# Designing a nanobody against a putative DNA primase

The target is a putative DNA primase from Parachlamydiales, or possibly one domain of it.

Target sequence: MKYIKESHRSINTLKLKELIDPIDFYSDEGHDVETRKKGEWKSGGLCPFHNDRKAGSFFISSSNGAFKCFSCGASGGDVIAYTQKKYELPFLEACQRLSKKWGAYE

Starting nanobody: QVQLQESGGGLVQAGGSLRLSCAASGRVDDLSDMAWFRQTPGKEREFVAAIFLEIGLELYADSVKGRLTISRGNAKNTVSLQMNVLKPDDTAVYYCAAMVFNGHQPGIYWGQGTQVTVSS

The site combines strands carrying target Trp41, Phe59 and Lys68 with loops carrying Lys37, Glu40 and Phe70. Both chains are numbered sequentially, without an antibody numbering scheme. All structures and outcomes here come from computational prediction, not measurement.

Every substitution is in the binder. Each candidate is built on and compared with the working design, the best so far.

## Candidate 1

What does p.Phe52Tyr + p.Leu59Tyr + p.Phe101Val do?

Result: It is predicted to be strongly deleterious. Originally, CDR2 residues Phe52 and Leu59 both touch target Trp41, while CDR3 Phe101 lies against target Lys68, Gly73 and Ser75. The candidate cannot be placed reliably, and no single substitution can be blamed.

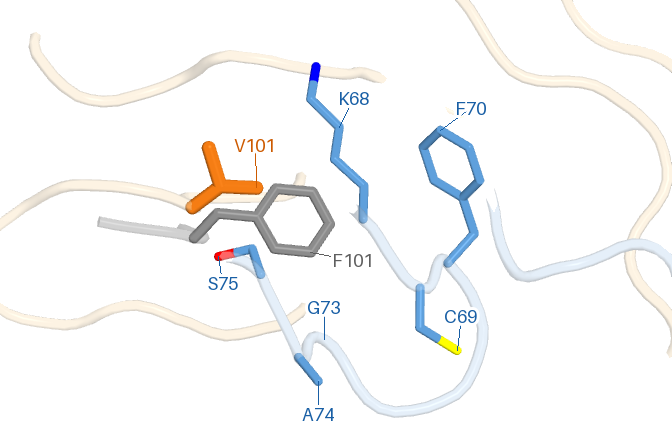
The p.Phe101Val site with target Lys68, Gly73 and Ser75, showing the old side chain in gray, the new in orange and the target in blue. Dashes in these pictures mark polar contacts in a single prediction; the text follows the consensus of the predictions, so the two can differ.

## Candidate 2

How does p.Phe52Leu + p.Leu57Ser + p.Ile108Val fare?

Result: The set is computed to be unfavorable. It shrinks two CDR2 side chains resting on target Trp41 and one in CDR3 touching target Ser71, Cys72 and Gly73. Lost packing is plausible, but the new binding geometry is uncertain.

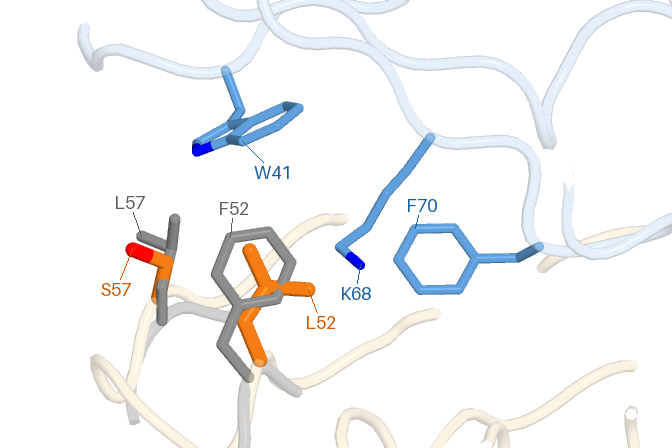
Substitutions p.Phe52Leu + p.Leu57Ser with target Trp41, Lys68 and Phe70.

## Candidate 3

What follows from p.Asp33Gln + p.Ala50Tyr + p.Met99Ile?

Result: The prediction is strongly deleterious. All three original residues touch target Phe70, and CDR1 Asp33 also forms a salt bridge with target Lys68. Removing that charge or crowding the ring could matter, though no dependable complex emerges to distinguish them.

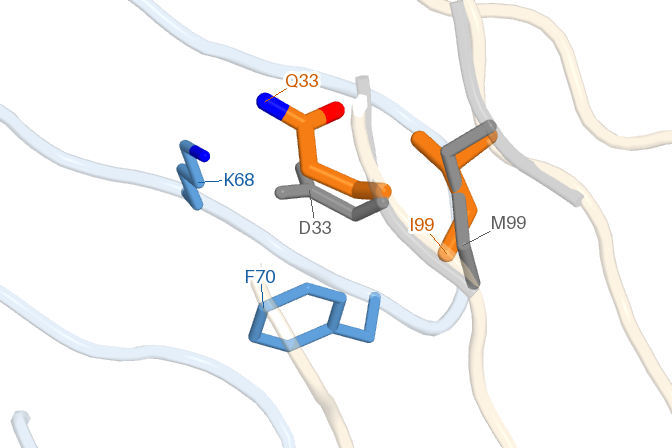
Substitutions p.Met99Ile + p.Asp33Gln on the earlier pose, with target Lys68 and Phe70.

## Candidate 4

What does p.Met99Asp do alone?

Result: It is computed to be highly unfavorable. Met99 in CDR3 lies against target Phe70, and a short, charged side chain probably suits that nonpolar surface poorly. The new contacts cannot be established.

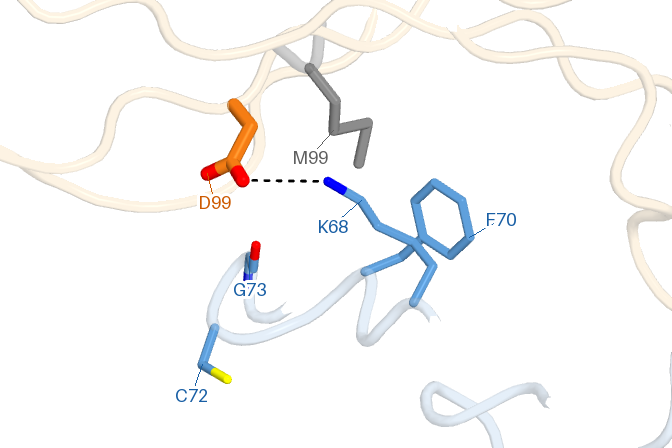
The p.Met99Asp site with target Lys68, Phe70, Cys72 and Gly73.

## Candidate 5

And p.Asp33Gln by itself?

Result: This is predicted to be strongly deleterious. Glutamine is longer and uncharged, so it cannot reproduce the salt bridge to target Lys68. That is a likely cause, although the candidate's placement is unresolved.

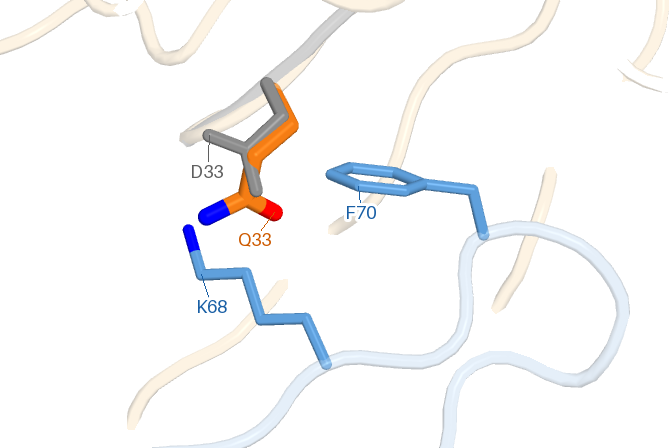
The p.Asp33Gln site on the earlier pose, with target Lys68 and Phe70.

## Candidate 6

What is the effect of p.Phe52Arg + p.Leu57Ser + p.Phe101Arg?

Result: The computed effect is highly unfavorable. Both original phenylalanines touch target Lys68, so arginines might repel it, while serine offers target Trp41 less nonpolar surface than leucine. Without a trustworthy structure, these remain inferences.

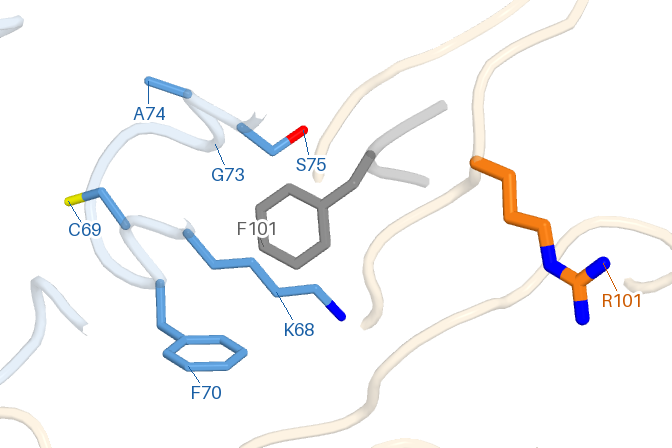
The p.Phe101Arg site on the earlier pose, with target Lys68, Gly73 and Ser75.

## Candidate 7

How does p.Leu59Ile fare?

Result: It is predicted to be strongly deleterious. Binder Leu59 nestles against target Trp41, Phe59 and Phe70. Isoleucine is equally large but branches nearer the backbone, which may fit these rings less well. No reliable arrangement is found for it.

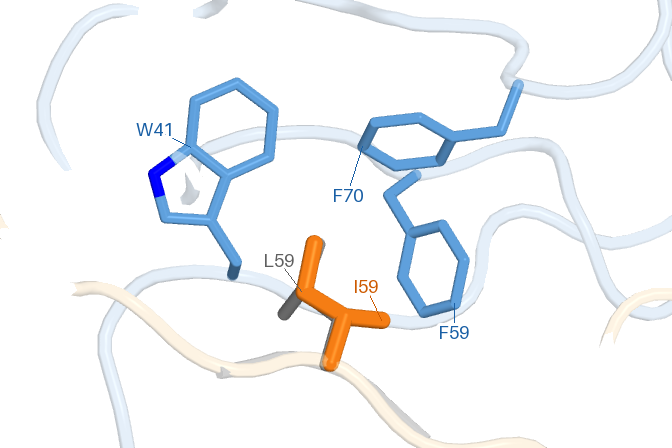
The p.Leu59Ile site on the earlier pose, with target Trp41, Phe59 and Phe70.

## Candidate 8

What does p.Val28Thr + p.Leu57Asp + p.Ile108Arg do?

Result: It is predicted to be beneficial and becomes the working design. The binder shifts. Where Leu57 touched only target Trp41, Asp57 also meets Gly39 and hydrogen-bonds to the backbone of Glu40 and Trp41. Arg108 trades isoleucine's contacts for target Phe70, despite nearing the like-charged Lys68. CDR1 position 28 makes no lasting contact before or after.

Binder Ile55 reaches target Glu40, while binder Met99 leaves Phe70 and framework Glu44 loses its salt bridge to target Arg53. The new hydrogen bonds may help, but no substitution can be credited alone.

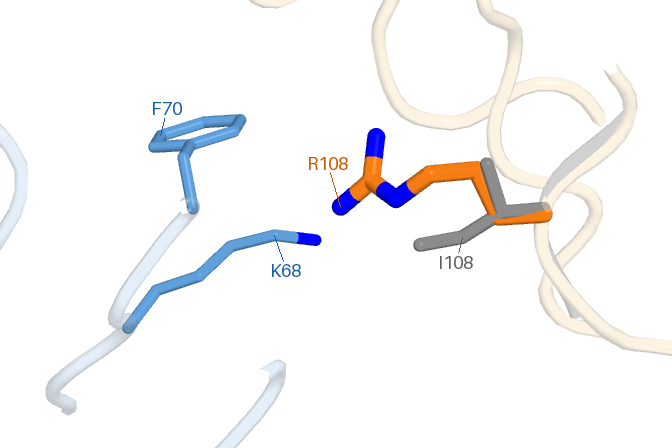
The p.Ile108Arg site with target Lys68 and Phe70, the old binder overlaid on the new pose.

## Candidate 9

What happens with p.Phe52Met?

Result: The substitution is computed to be favorable and is carried forward. Methionine keeps the contact with target Trp41 but releases Lys68. Binder Phe101 gains contacts with target Lys68, Phe70 and Gly73, and Arg108 no longer sits close to the lysine. A slimmer, flexible side chain may let its neighbors settle more comfortably.

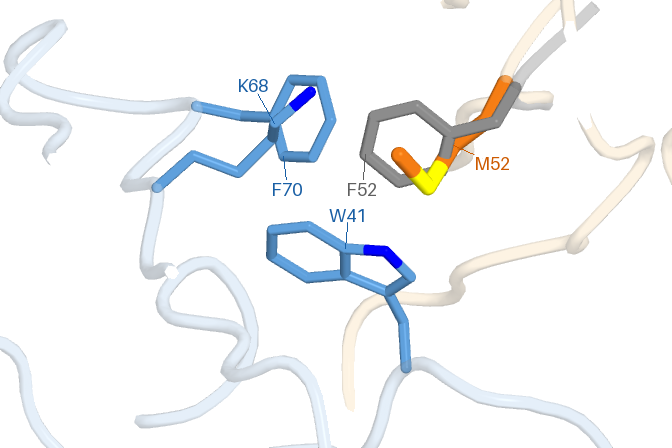
The p.Phe52Met site with target Trp41, Lys68 and Phe70.

## Candidate 10

What does p.Leu59Ile do in this background?

Result: It is predicted to be deleterious. Both side chains touch target Phe59 and Phe70. Elsewhere, binder Met52 gains target Lys68, and Asp57 loses a salt bridge that the working design makes with target Lys37. These changes do not clearly explain the outcome, but two comparisons now favor leucine's shape.

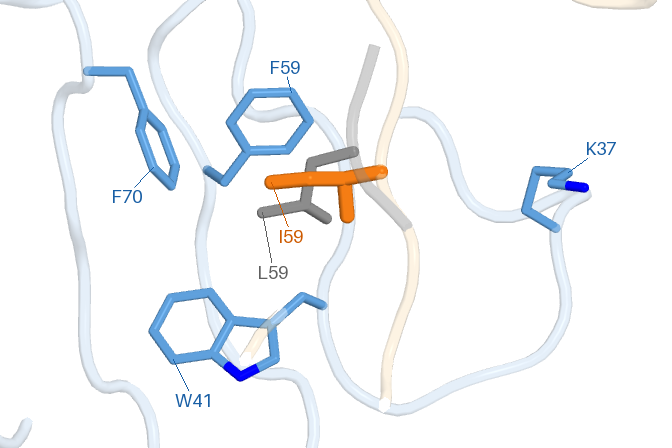
The p.Leu59Ile site with target Lys37, Trp41, Phe59 and Phe70.

## Candidate 11

How does p.Ser32Thr + p.Asp33Ser + p.Glu58Thr fare?

Result: The set is computed to be highly unfavorable. The binder adopts a different pose. Thr32, at a previously unengaged position, and Ser33 hydrogen-bond to the target backbone at Phe70. Position 58 goes from grazing target Lys37 to a backbone hydrogen bond with Lys68. These gains apparently fail to offset the rearrangement and the lost Asp33 salt bridge.

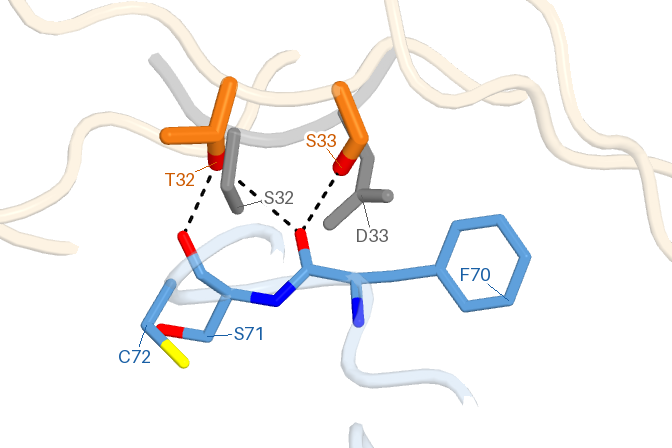
Substitutions p.Ser32Thr + p.Asp33Ser with target Phe70, Ser71 and Cys72, the old binder overlaid on the new pose.

## Candidate 12

What follows from p.Glu58Thr + p.Met99Asp + p.Asn102Tyr?

Result: A strongly deleterious effect is predicted. Thr58 hydrogen-bonds to target Lys37, and CDR3 position 102 moves from brushing target Ser75 to hydrogen-bonding with Glu40 and Trp41. However, position 99 loses target Phe70, and in the shifted pose binder Asp33 loses both Lys68 and Phe70. The outcome is consistent with that of p.Met99Asp alone.

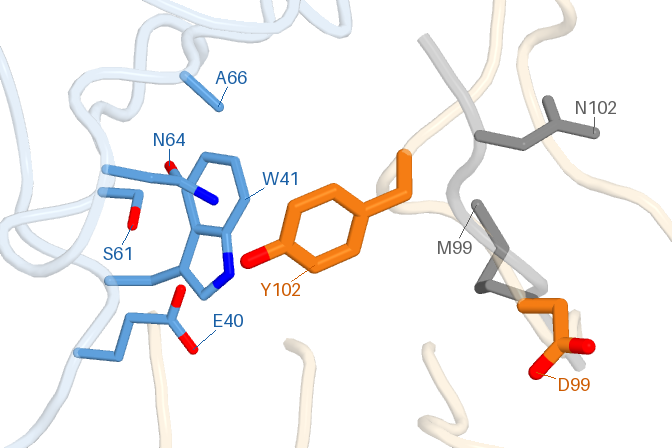
Substitutions p.Asn102Tyr + p.Met99Asp with target Glu40, Trp41 and Ala66, the old binder overlaid on the new pose.

## Candidate 13

What is the effect of p.Arg108Leu?

Result: It is computed to be highly unfavorable. Arg108 hydrogen-bonds to the backbone of target Phe70, whereas leucine makes no persistent contact. A long, polar side chain seems better suited here, though one bond may not explain so large a change.

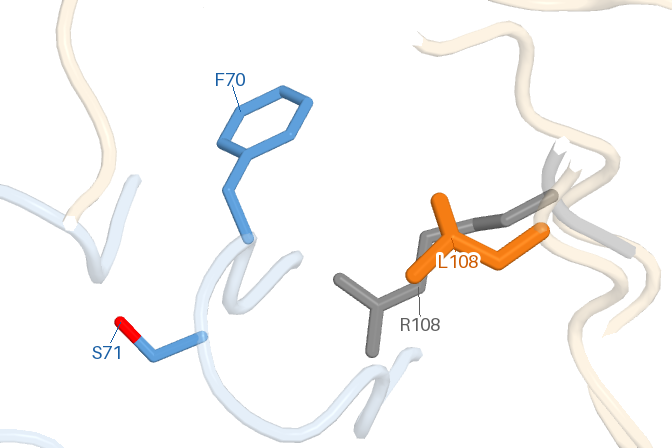
The p.Arg108Leu site with target Phe70 and Ser71.

## Candidate 14

What does p.Asp33Ala + p.Phe101Ile + p.His104Tyr do?

Result: It is predicted to be strongly deleterious. Ala33 loses the salt bridge to target Lys68 and only skims Phe70. Ile101 gives up phenylalanine's contacts, and CDR3 position 104 stays unengaged. Given candidate 5, the missing charge is a reasonable suspect.

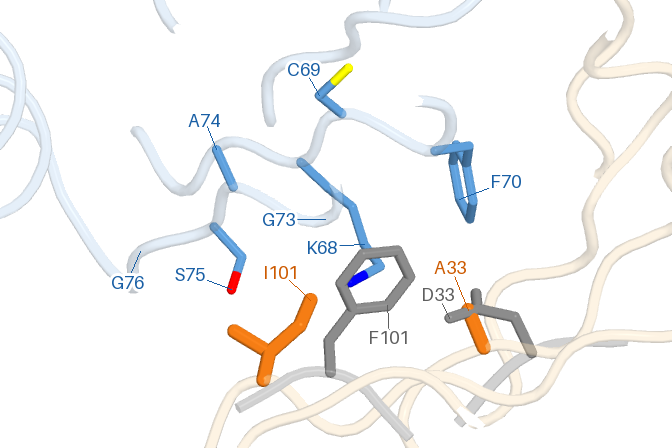
Substitutions p.Phe101Ile + p.Asp33Ala with target Lys68, Phe70, Gly73 and Ser75.

## Candidate 15

How does p.Asp33Glu + p.Leu59Ile + p.Phe101Trp fare?

Result: The combination is computed to be unfavorable. All three positions keep their partners, including the salt bridge to target Lys68, so the contacts offer little explanation. Because p.Leu59Ile is unfavorable alone, the other two substitutions need not be at fault.

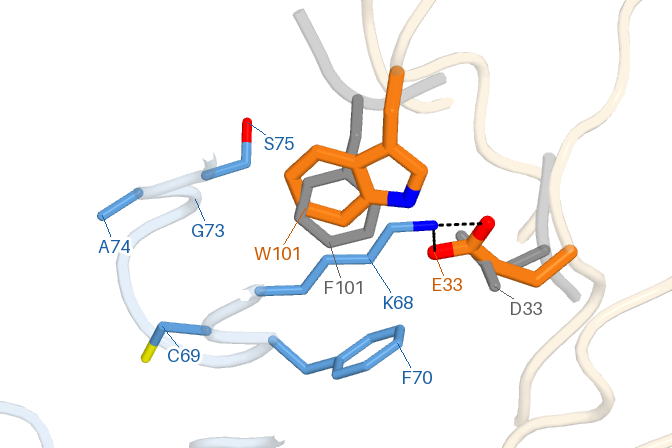
Substitutions p.Phe101Trp + p.Asp33Glu with target Lys68, Phe70, Gly73 and Ser75.

## Candidate 16

What happens with p.His104Ser?

Result: It is predicted to be neutral, and the working design stays as it is. Neither side chain engages the target consistently, which probably explains the tolerance.

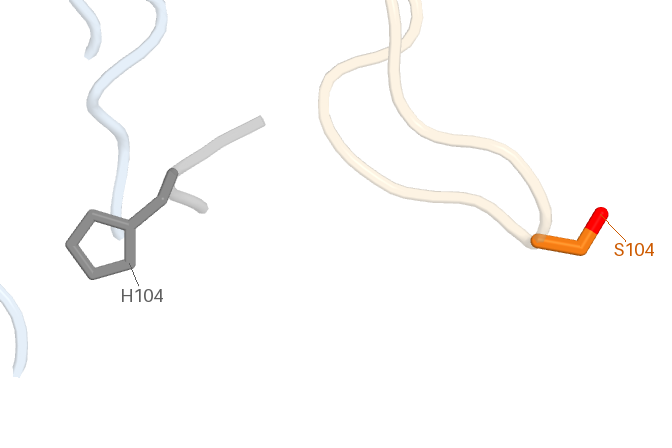
The p.His104Ser site, the old binder overlaid on the new pose, with no target residue near enough to draw.

## Candidate 17

What does p.Phe101Asp do?

Result: The prediction is neutral, and the substitution is not adopted. Position 101 loses target Lys68, Phe70, Gly73 and Ser75, while the Asp57 salt bridge and Arg108 hydrogen bond also disappear. Binder Ile55 and Leu59 gain target Trp41, and Met52 gains Lys68, perhaps compensating. The lost contacts therefore appear replaceable.

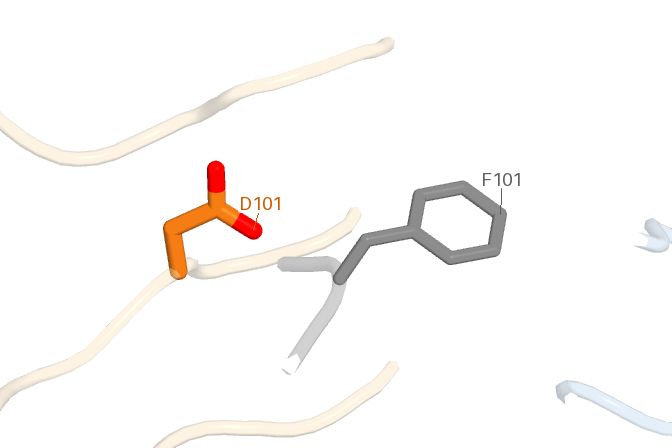
The p.Phe101Asp site, the old binder overlaid on the new pose, with no target residue near enough to draw.

## The final design

The best design is candidate 9, carrying p.Val28Thr + p.Phe52Met + p.Leu57Asp + p.Ile108Arg. It is predicted to be far more favorable than the start, with moderate confidence in its interface.

Final sequence: QVQLQESGGGLVQAGGSLRLSCAASGRTDDLSDMAWFRQTPGKEREFVAAIMLEIGDELYADSVKGRLTISRGNAKNTVSLQMNVLKPDDTAVYYCAAMVFNGHQPGRYWGQGTQVTVSS

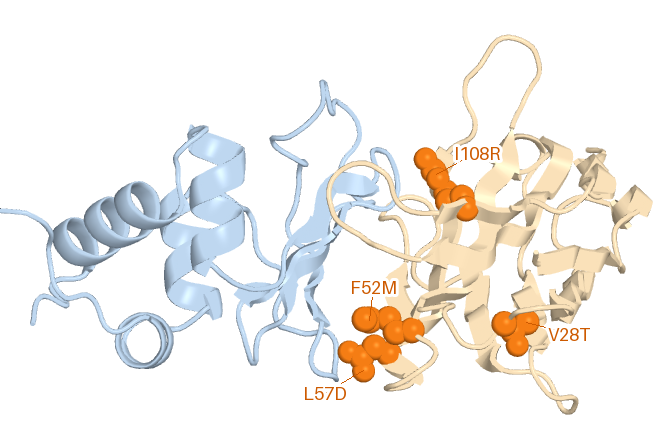
The final complex, with the target in pale blue, the binder in pale orange and the substituted side chains as orange spheres.

## What this target wants from a binder

The predictions favor a largely nonpolar cradle for target Phe70, formed by binder Phe37, Phe47, Ala50, Leu59 and Met99. Beside it, they favor an acidic residue at binder position 33 to pair with target Lys68.

Against target Trp41, flexible methionine is preferred to phenylalanine at binder position 52. Binder Asp57, reaching the target backbone at Glu40 and Trp41, is favored as part of a set with Thr28 and Arg108, and arginine is strongly preferred to leucine at 108. Binder positions 101 and 104 appear more forgiving, accepting aspartate and serine respectively.

The predictions argue against removing the charge at binder position 33, putting aspartate at 99 or using isoleucine at 59. They also give little reward for new hydrogen bonds that come at the expense of the pairing between binder Asp33 and target Lys68.